# Side-chain substitutions at the interface of a nanobody and a J domain

The starting design is a nanobody (VHH) modelled against a largely helical site on a J domain-containing protein from the Bacteroidota/Chlorobiota group. Its CDR1 and CDR3 loops meet the target around Tyr24 and His31, while CDR2 lies against the stretch from Tyr52 to Lys57.

Target: MKDYYKILGVKRTATQEEIKKAFYQLAKIYHPDASQGNPRSKEIFYEINEAYQVLGKLETRLKYSIEYQKYLLQNQAGKLNGVSRGGRT

Starting design: QVQLQESGGGLVQPGGSLRLSCAASGTISDIIELGWYRQAPGKERELVASIDMLDEIKYAESVEGRFTISRDNVKNTLYLQMNSLKPEDTAMYYCRDEFFESWGQGTQVTVSS

Computed backbone of the complex, before any changes:
């Protein structure tokens, strides 16, 4: 599971304004029109877009943070994300 | 360079409706923030409405409840639905890429009393 806080380079305690600022700063560098179409910059741009889509709204951010915490606890217990399916119960 | 092309302006009676469109030419990719501005004769250009990539919307107080901004992410097209038009809405309307600060050529809206 991706760490969107790390992708945007912000703390997990960052304000919504700090998250927006971080995204806009990264976008000025990595936007295809700013980076002359560099393929690595385009990949980074899509990553920061994905992160901002989740963290940029408080509702989706809170849901993500709960899901990410669950993911961390499950992997510490030796379970892989998405490996076990409940459909055979 | 992103090119912006407005359409949908015209002459309308008070209380009427128009729908403006703004298409980004030569670019299909991601639009971070777009806005509609207007400039009436003898006045400065003013923000009418804006929408960002999270669909967070801002309206000028004078148009809130009458105008609706929207975007089609597949077509990279920005819309402005203008209802209950008034003579004071008469202006040249411009589309702007807020992130790169680039302007369209404008489309005239005239509301004759």
């Amino acid at each position: 599971m991706k760490d969107y806080y790390k992708i945007l380079g912000v703390k997990r305690t960052a304000t919504q304004e700090e998250i927006k600022k971080a995204f806009y700063q990264l976008a000025k560098i990595y936007h295809p029109d700013a980076s002359q179409g560099n393929p690595r910059s385009k990949e980074i741009f899509y990553e920061i877009n994905e992160a901002y889509q989740v963290l940029g709204k408080l509702e989706t951010r809170l849901k993500y943070s709960i899901e990410y915490q669950k993911y961390l606890l499950q992997n510490q217990a030796g379970k892989l994300n998405g490996v076990s399916r409940g459909g055979r119960t | 360079q992103v090119q912006l092309q407005e359409s949908g302006g015209g002459l309308v009676q008070p209380g009427g409706s128009l729908r403006l469109s703004c298409a980004a030419s030569g670019t299909i990719s991601d639009i971070i923030e777009l806005g509609w501005y207007r400039q009436a004769p003898g006045k400065e250009r003013e923000l009418v409405a804006s929408i960002d990539m999270l669909d967070e919307i801002k309206y000028a107080e004078s148009v809130e409840g009458r105008f609706t901004i929207s975007r089609d992410n597949v077509k990279n097209t920005l819309y402005l639905q203008m209802n209950s038009l008034k003579p004071e809405d008469t202006a040249m309307y411009y589309c702007r890429d807020e992130f790169f600060e680039s302007w369209g050529q404008g489309t005239q809206v005239t509301v004759s009393s």

All structures and effects reported here come from computational prediction, not measurement. Numbering is sequential along each chain and follows no antibody scheme. Substitutions are always in the nanobody, and the partners they contact are always target residues. Each variant is built from and compared with the reference, the best design so far.

## 1. Ile32→Phe/Met53→Ile/Leu54→Phe

In CDR1, Ile32 rests on the target's Phe23, Tyr24 and His31. In CDR2, Met53 contacts Phe23, Tyr52 and Gln53, and Leu54 covers Tyr52, Gln53, Gly56 and Lys57. The variant scores far below the reference and has no reliable pose. Reshaping three packing residues together may spoil the fit, even though all remain hydrophobic.

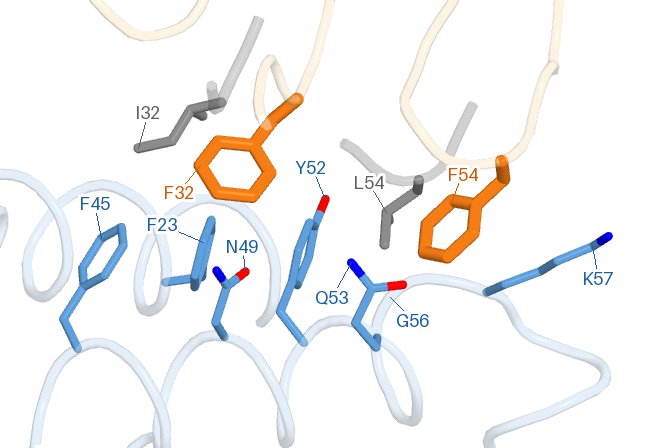
Leu54→Phe and Ile32→Phe near target Phe23, Phe45, Tyr52 and Lys57, with old side chains gray, new ones orange and target residues blue. Here and below, any dashes link polar atoms that lie close in one sampled model; the description keeps to bonds found in a majority of the models.

## 2. Ile32→Leu/Leu54→Tyr

Ile32 sits among the target's aromatic rings, and Leu54 lies along Tyr52 to Lys57. This pair is expected to reduce affinity sharply. With no dependable placement, the effects of shifted branching and an added phenol cannot be separated.

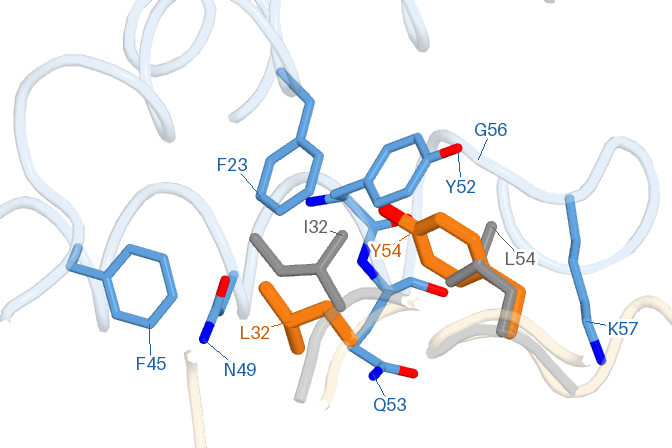
Leu54→Tyr and Ile32→Leu, superposed on the reference pose, with target Phe23, Phe45, Tyr52 and Lys57.

## 3. Met53→Asn/Leu54→Tyr/Glu56→Asn

Besides packing, Met53 and Leu54 form backbone hydrogen bonds with the target's Gln53 and Lys57, respectively, while Glu56 only grazes Gly56 and Lys57. The result falls far below the reference, and its orientation is uncertain. Short, polar asparagine may be a poor replacement for methionine against aromatic rings.

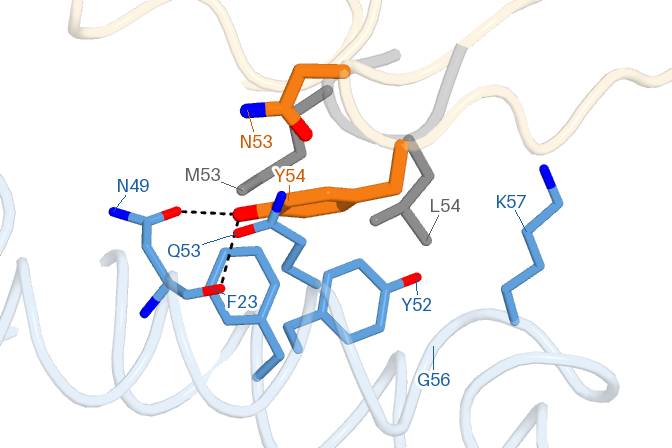
Leu54→Tyr and Met53→Asn beside target Phe23, Tyr52, Gln53 and Lys57.

## 4. Leu54→Met/Glu56→Thr

Both original residues reach the target's Gly56 and Lys57, Leu54 closely and Glu56 marginally. Together the substitutions are expected to reduce affinity. Met54 keeps leucine's contacts, but Thr56 makes no lasting ones. Methionine's flexibility or the loss of a negative charge near the lysine could be responsible.

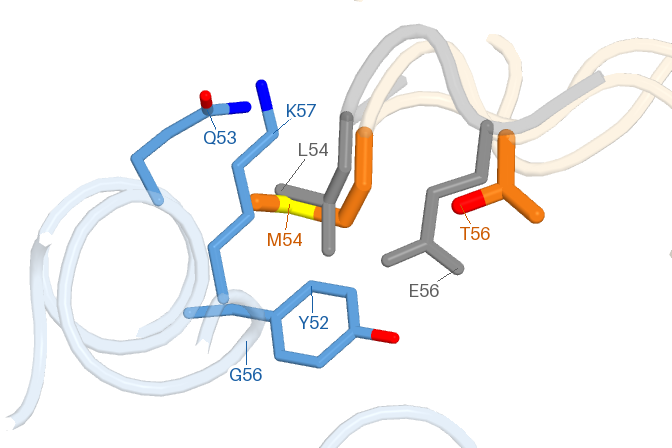
Leu54→Met and Glu56→Thr with target Tyr52, Gln53, Gly56 and Lys57.

## 5. Phe99→Tyr/Phe100→Ile

In CDR3, Phe99 lies against the target's Tyr24, Ala27 and Lys28, and Phe100 against His31 and Asp33. A large drop in predicted affinity follows, without a trustworthy complex. The new hydroxyl may be hard to accommodate, or isoleucine may cover too little surface.

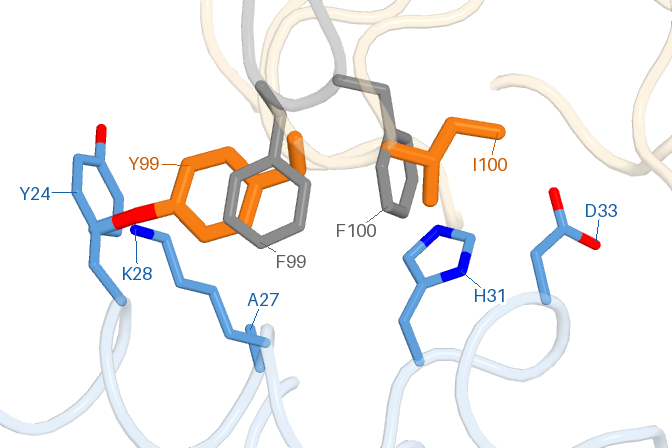
Phe99→Tyr and Phe100→Ile near target Tyr24, Ala27, Lys28, His31 and Asp33.

## 6. Glu33→Ile/Met53→Val/Glu56→Tyr

Glu33 in CDR1 hydrogen-bonds to the target's Tyr24, Met53 reaches Phe23, and Glu56 skirts Lys57. The variant scores well below the reference, with no settled pose. Isoleucine's side chain cannot hydrogen-bond and valine lacks methionine's reach, and either loss could matter.

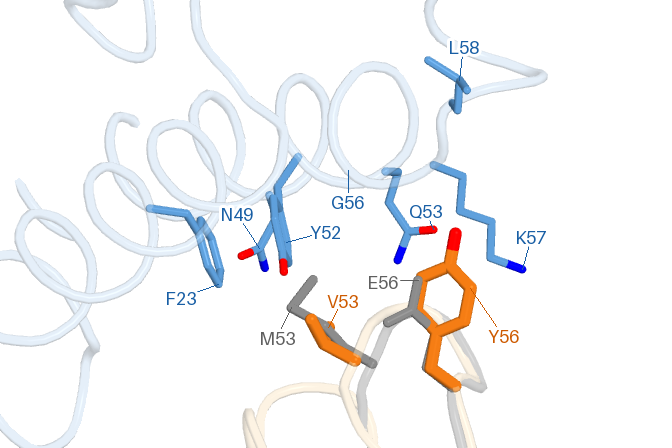
Met53→Val and Glu56→Tyr, superposed on the reference pose, with target Phe23, Tyr52 and Lys57.

## 7. Asp30→Phe/Ile32→Gln/Phe99→Leu

Asp30 in CDR1 touches the target's Phe45 and forms a backbone hydrogen bond with His31, while Ile32 and Phe99 both contact Tyr24. Affinity is expected to fall steeply, and the model cannot place the nanobody reliably. A polar amide at position 32, among aromatic rings, is one plausible cause.

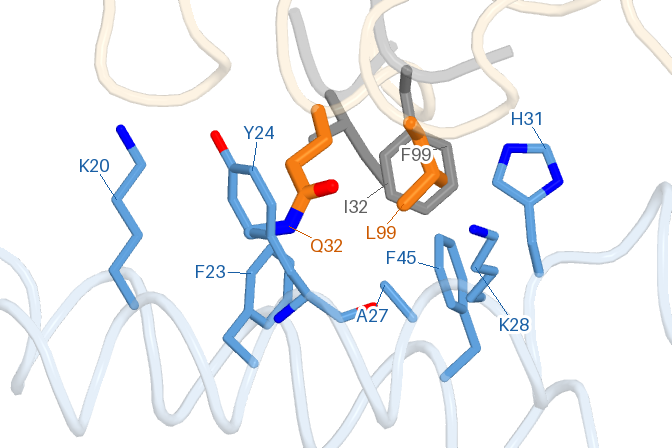
Phe99→Leu and Ile32→Gln with target Phe23, Tyr24, Ala27, Lys28 and His31.

## 8. Glu33→Asp/Leu54→Lys

Glu33 supplies the hydrogen bond to the target's Tyr24, and Leu54 packs beside Lys57. This variant lands far below the reference and yields no convincing pose. Aspartate may be too short for the bond, and the new lysine may repel the target's.

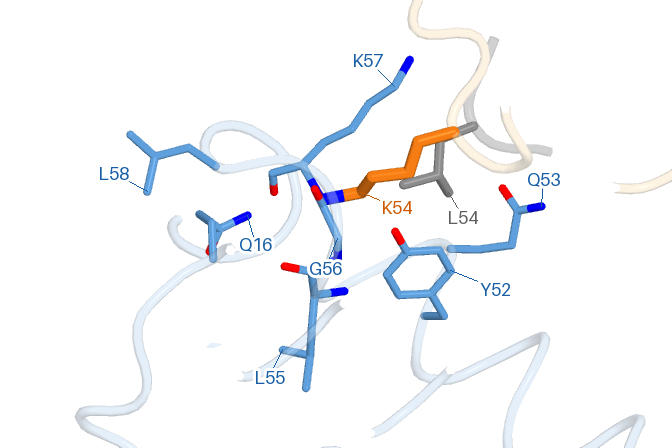
Leu54→Lys, superposed on the reference pose, with target Tyr52, Gln53, Gly56 and Lys57.

## 9. Asp30→Glu/Glu33→Asp/Phe99→Val

Asp30 contacts the target's His31 and Phe45, while Glu33 and Phe99 both engage Tyr24. The combination is expected to reduce affinity greatly, and its geometry is unresolved. Shortening both partners of the tyrosine may leave it poorly held.

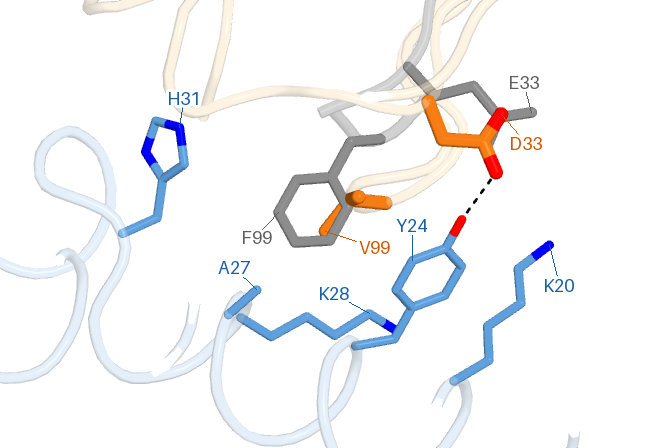
Phe99→Val and Glu33→Asp near target Tyr24, Ala27, Lys28 and His31.

## 10. Asp30→Leu/Phe99→Leu

Asp30 sits by the target's His31 and Phe45, and Phe99 spans Tyr24, Ala27 and Lys28, with a backbone hydrogen bond to the last. The pair is expected to enhance affinity and becomes the reference.

Leu30 keeps the bond to His31 but leaves Phe45, and Leu99 retains the packing without the Lys28 bond. Elsewhere, the nanobody's Ile32 reaches Ala27 and its Val2 gains a backbone hydrogen bond with Asp33. A smaller residue at 99 or one less charge at 30 may let the loops settle better. Since variant 7 also carries Leu99, its other substitutions probably explain its decline.

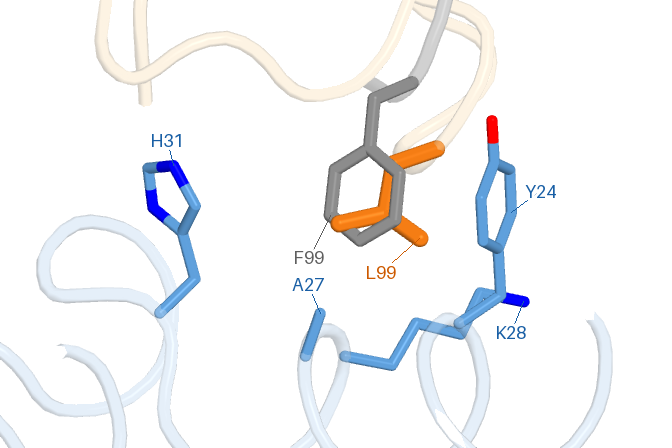
Phe99→Leu against target Tyr24, Ala27, Lys28 and His31.

## 11. Leu54→Glu/Leu99→Tyr

Leu54 covers the target's Tyr52 to Lys57, and Leu99 covers Tyr24, Ala27 and Lys28. The variant scores far below the new reference, with no credible arrangement. Both patches may prefer nonpolar partners, despite the lysine that glutamate could pair with.

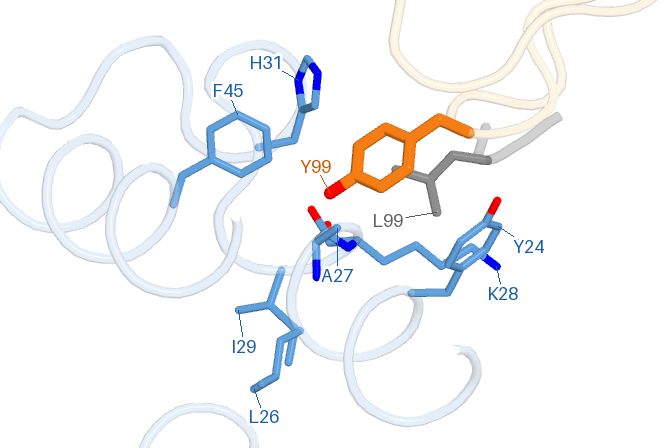
Leu99→Tyr, superposed on the reference pose, with target Tyr24, Ala27, Lys28 and His31.

## 12. Leu30→Gly/Leu54→Ser/Phe100→Arg

Leu30 has its backbone bond with the target's His31, Leu54 contacts Tyr52 and its neighbours, and Phe100 now touches His31, Asp33 and Ala34. Predicted affinity drops heavily, and the pose is undetermined. Removing a hydrophobic side chain from every CDR probably sacrifices too much packing.

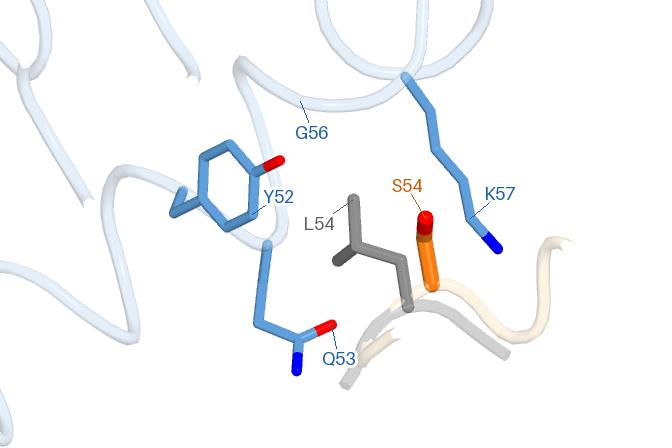
Leu54→Ser, superposed on the reference pose, with target Tyr52, Gln53, Gly56 and Lys57.

## 13. Thr27→Asp/Ile31→Ser/Leu54→Phe

Thr27 and Ile31 in CDR1 make no persistent contact, whereas Leu54 lies on the target's Tyr52, Gln53, Gly56 and Lys57. The variant scores above the reference and replaces it, carrying both earlier leucine substitutions forward.

Phe54 covers the same residues without the backbone bond to Lys57, while Asp27 and Ser31 merely brush Asp33 and His31, respectively. Leu99 gains His31 and Phe100 gains Lys28, but the contacts that Val2 and Ile32 acquired in variant 10 disappear. A flat ring may suit the surface at Gly56, which has no side chain. The credit cannot be assigned, however, and variant 1 shows that Phe54 does not help in every combination.

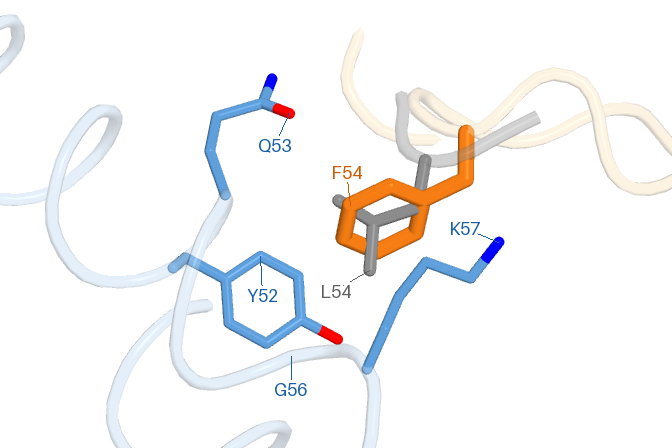
Leu54→Phe against target Tyr52, Gln53, Gly56 and Lys57.

## 14. Leu30→Ser/Phe100→Tyr

Leu30 bonds through the backbone to the target's His31, and Phe100 contacts Lys28, His31, Asp33 and Ala34. These changes are expected to reduce affinity markedly, and no reliable pose emerges. Each adds a hydroxyl, which may be costly to shield from water.

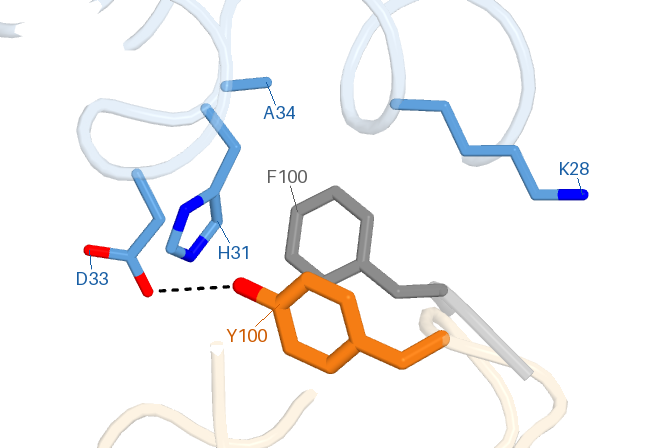
Phe100→Tyr with target Lys28, His31, Asp33 and Ala34.

## 15. Leu30→Glu/Phe54→Pro

Leu30 engages only the target's His31, while Phe54 spans Tyr52 to Lys57. The score falls far below that of the reference. Glu30 adds packing on Phe45 and a hydrogen bond to Tyr46, and Pro54 regains the backbone bond to Lys57 but leaves Gly56. Ile32 trades His31 for Ala27, and Met53 loses Phe23 and Tyr52. Proline may distort CDR2, costing more in packing than the new bonds return.

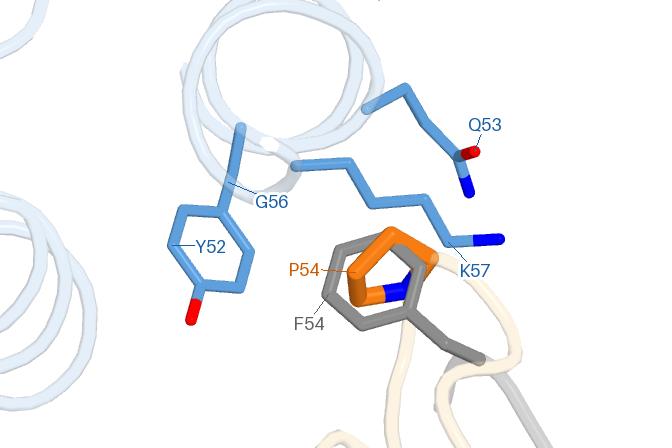
Phe54→Pro beside target Tyr52, Gln53, Gly56 and Lys57.

## 16. Asp27→Glu/Ile32→Phe

Asp27 grazes the target's Asp33, and Ile32 now nestles among Phe23, Tyr24, His31 and Phe45. A large reduction in affinity is expected. Glu27 remains peripheral, Phe32 exchanges His31 for Asn49, and Phe100 loses Lys28, Asp33 and Ala34. The bulkier ring at 32 may shift the nanobody and pull CDR3 away.

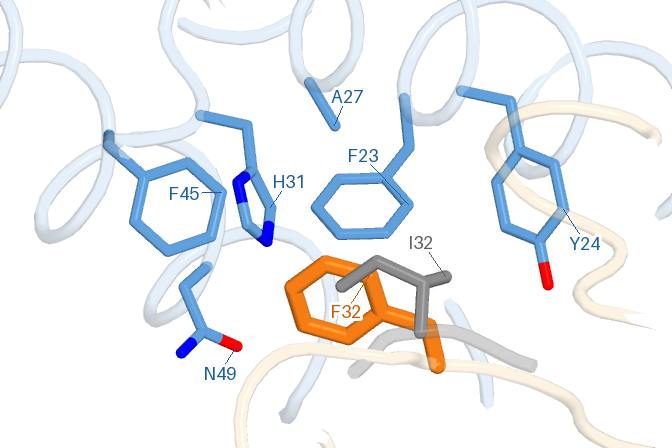
Ile32→Phe among target Phe23, Tyr24, His31, Phe45 and Asn49.

## The final design and the target's preferences

The best design is variant 13, which carries Thr27→Asp/Asp30→Leu/Ile31→Ser/Leu54→Phe/Phe99→Leu. It scores far above the starting design, although its predicted interface is only moderately confident.

Final design: QVQLQESGGGLVQPGGSLRLSCAASGDISLSIELGWYRQAPGKERELVASIDMFDEIKYAESVEGRFTISRDNVKNTLYLQMNSLKPEDTAMYYCRDELFESWGQGTQVTVSS

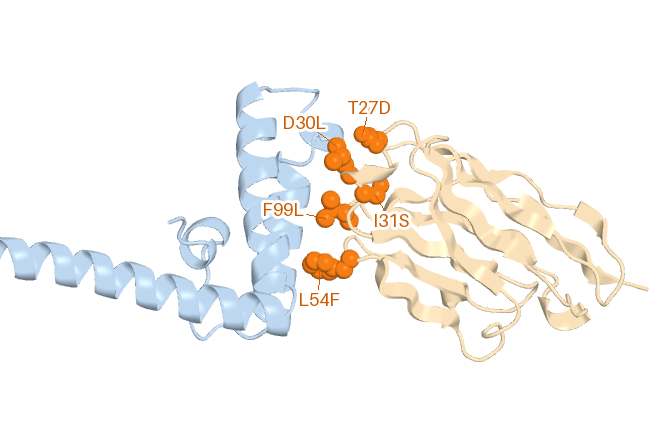
The final complex, with the target pale blue, the nanobody pale orange and side chains that differ from the start as orange spheres.

The predictions favor hydrophobic side chains of well-matched size on all three loops. Ile32 fits the target's aromatic cluster of Phe23, Tyr24, His31 and Phe45, and Met53 reaches from Phe23 to Tyr52 and Gln53. Phe54 covers the surface from Tyr52 to Lys57. In CDR3, Leu99 suits Tyr24, Ala27, Lys28 and His31, and Phe100 extends the contact to Asp33 and Ala34.

A few polar contacts complete the modelled interface: Glu33 hydrogen-bonds to the target's Tyr24, Leu30 keeps a backbone bond with His31, and Glu56 forms a salt bridge with Lys57. Asp27 and Ser31 remain at the rim.

The predictions disfavor replacing Ile32, Glu33, Met53 or Phe100, placing tyrosine at 54 or 99, and putting a charged residue, serine or proline at 54. Because every variant combines substitutions, these preferences are inferences rather than isolated effects.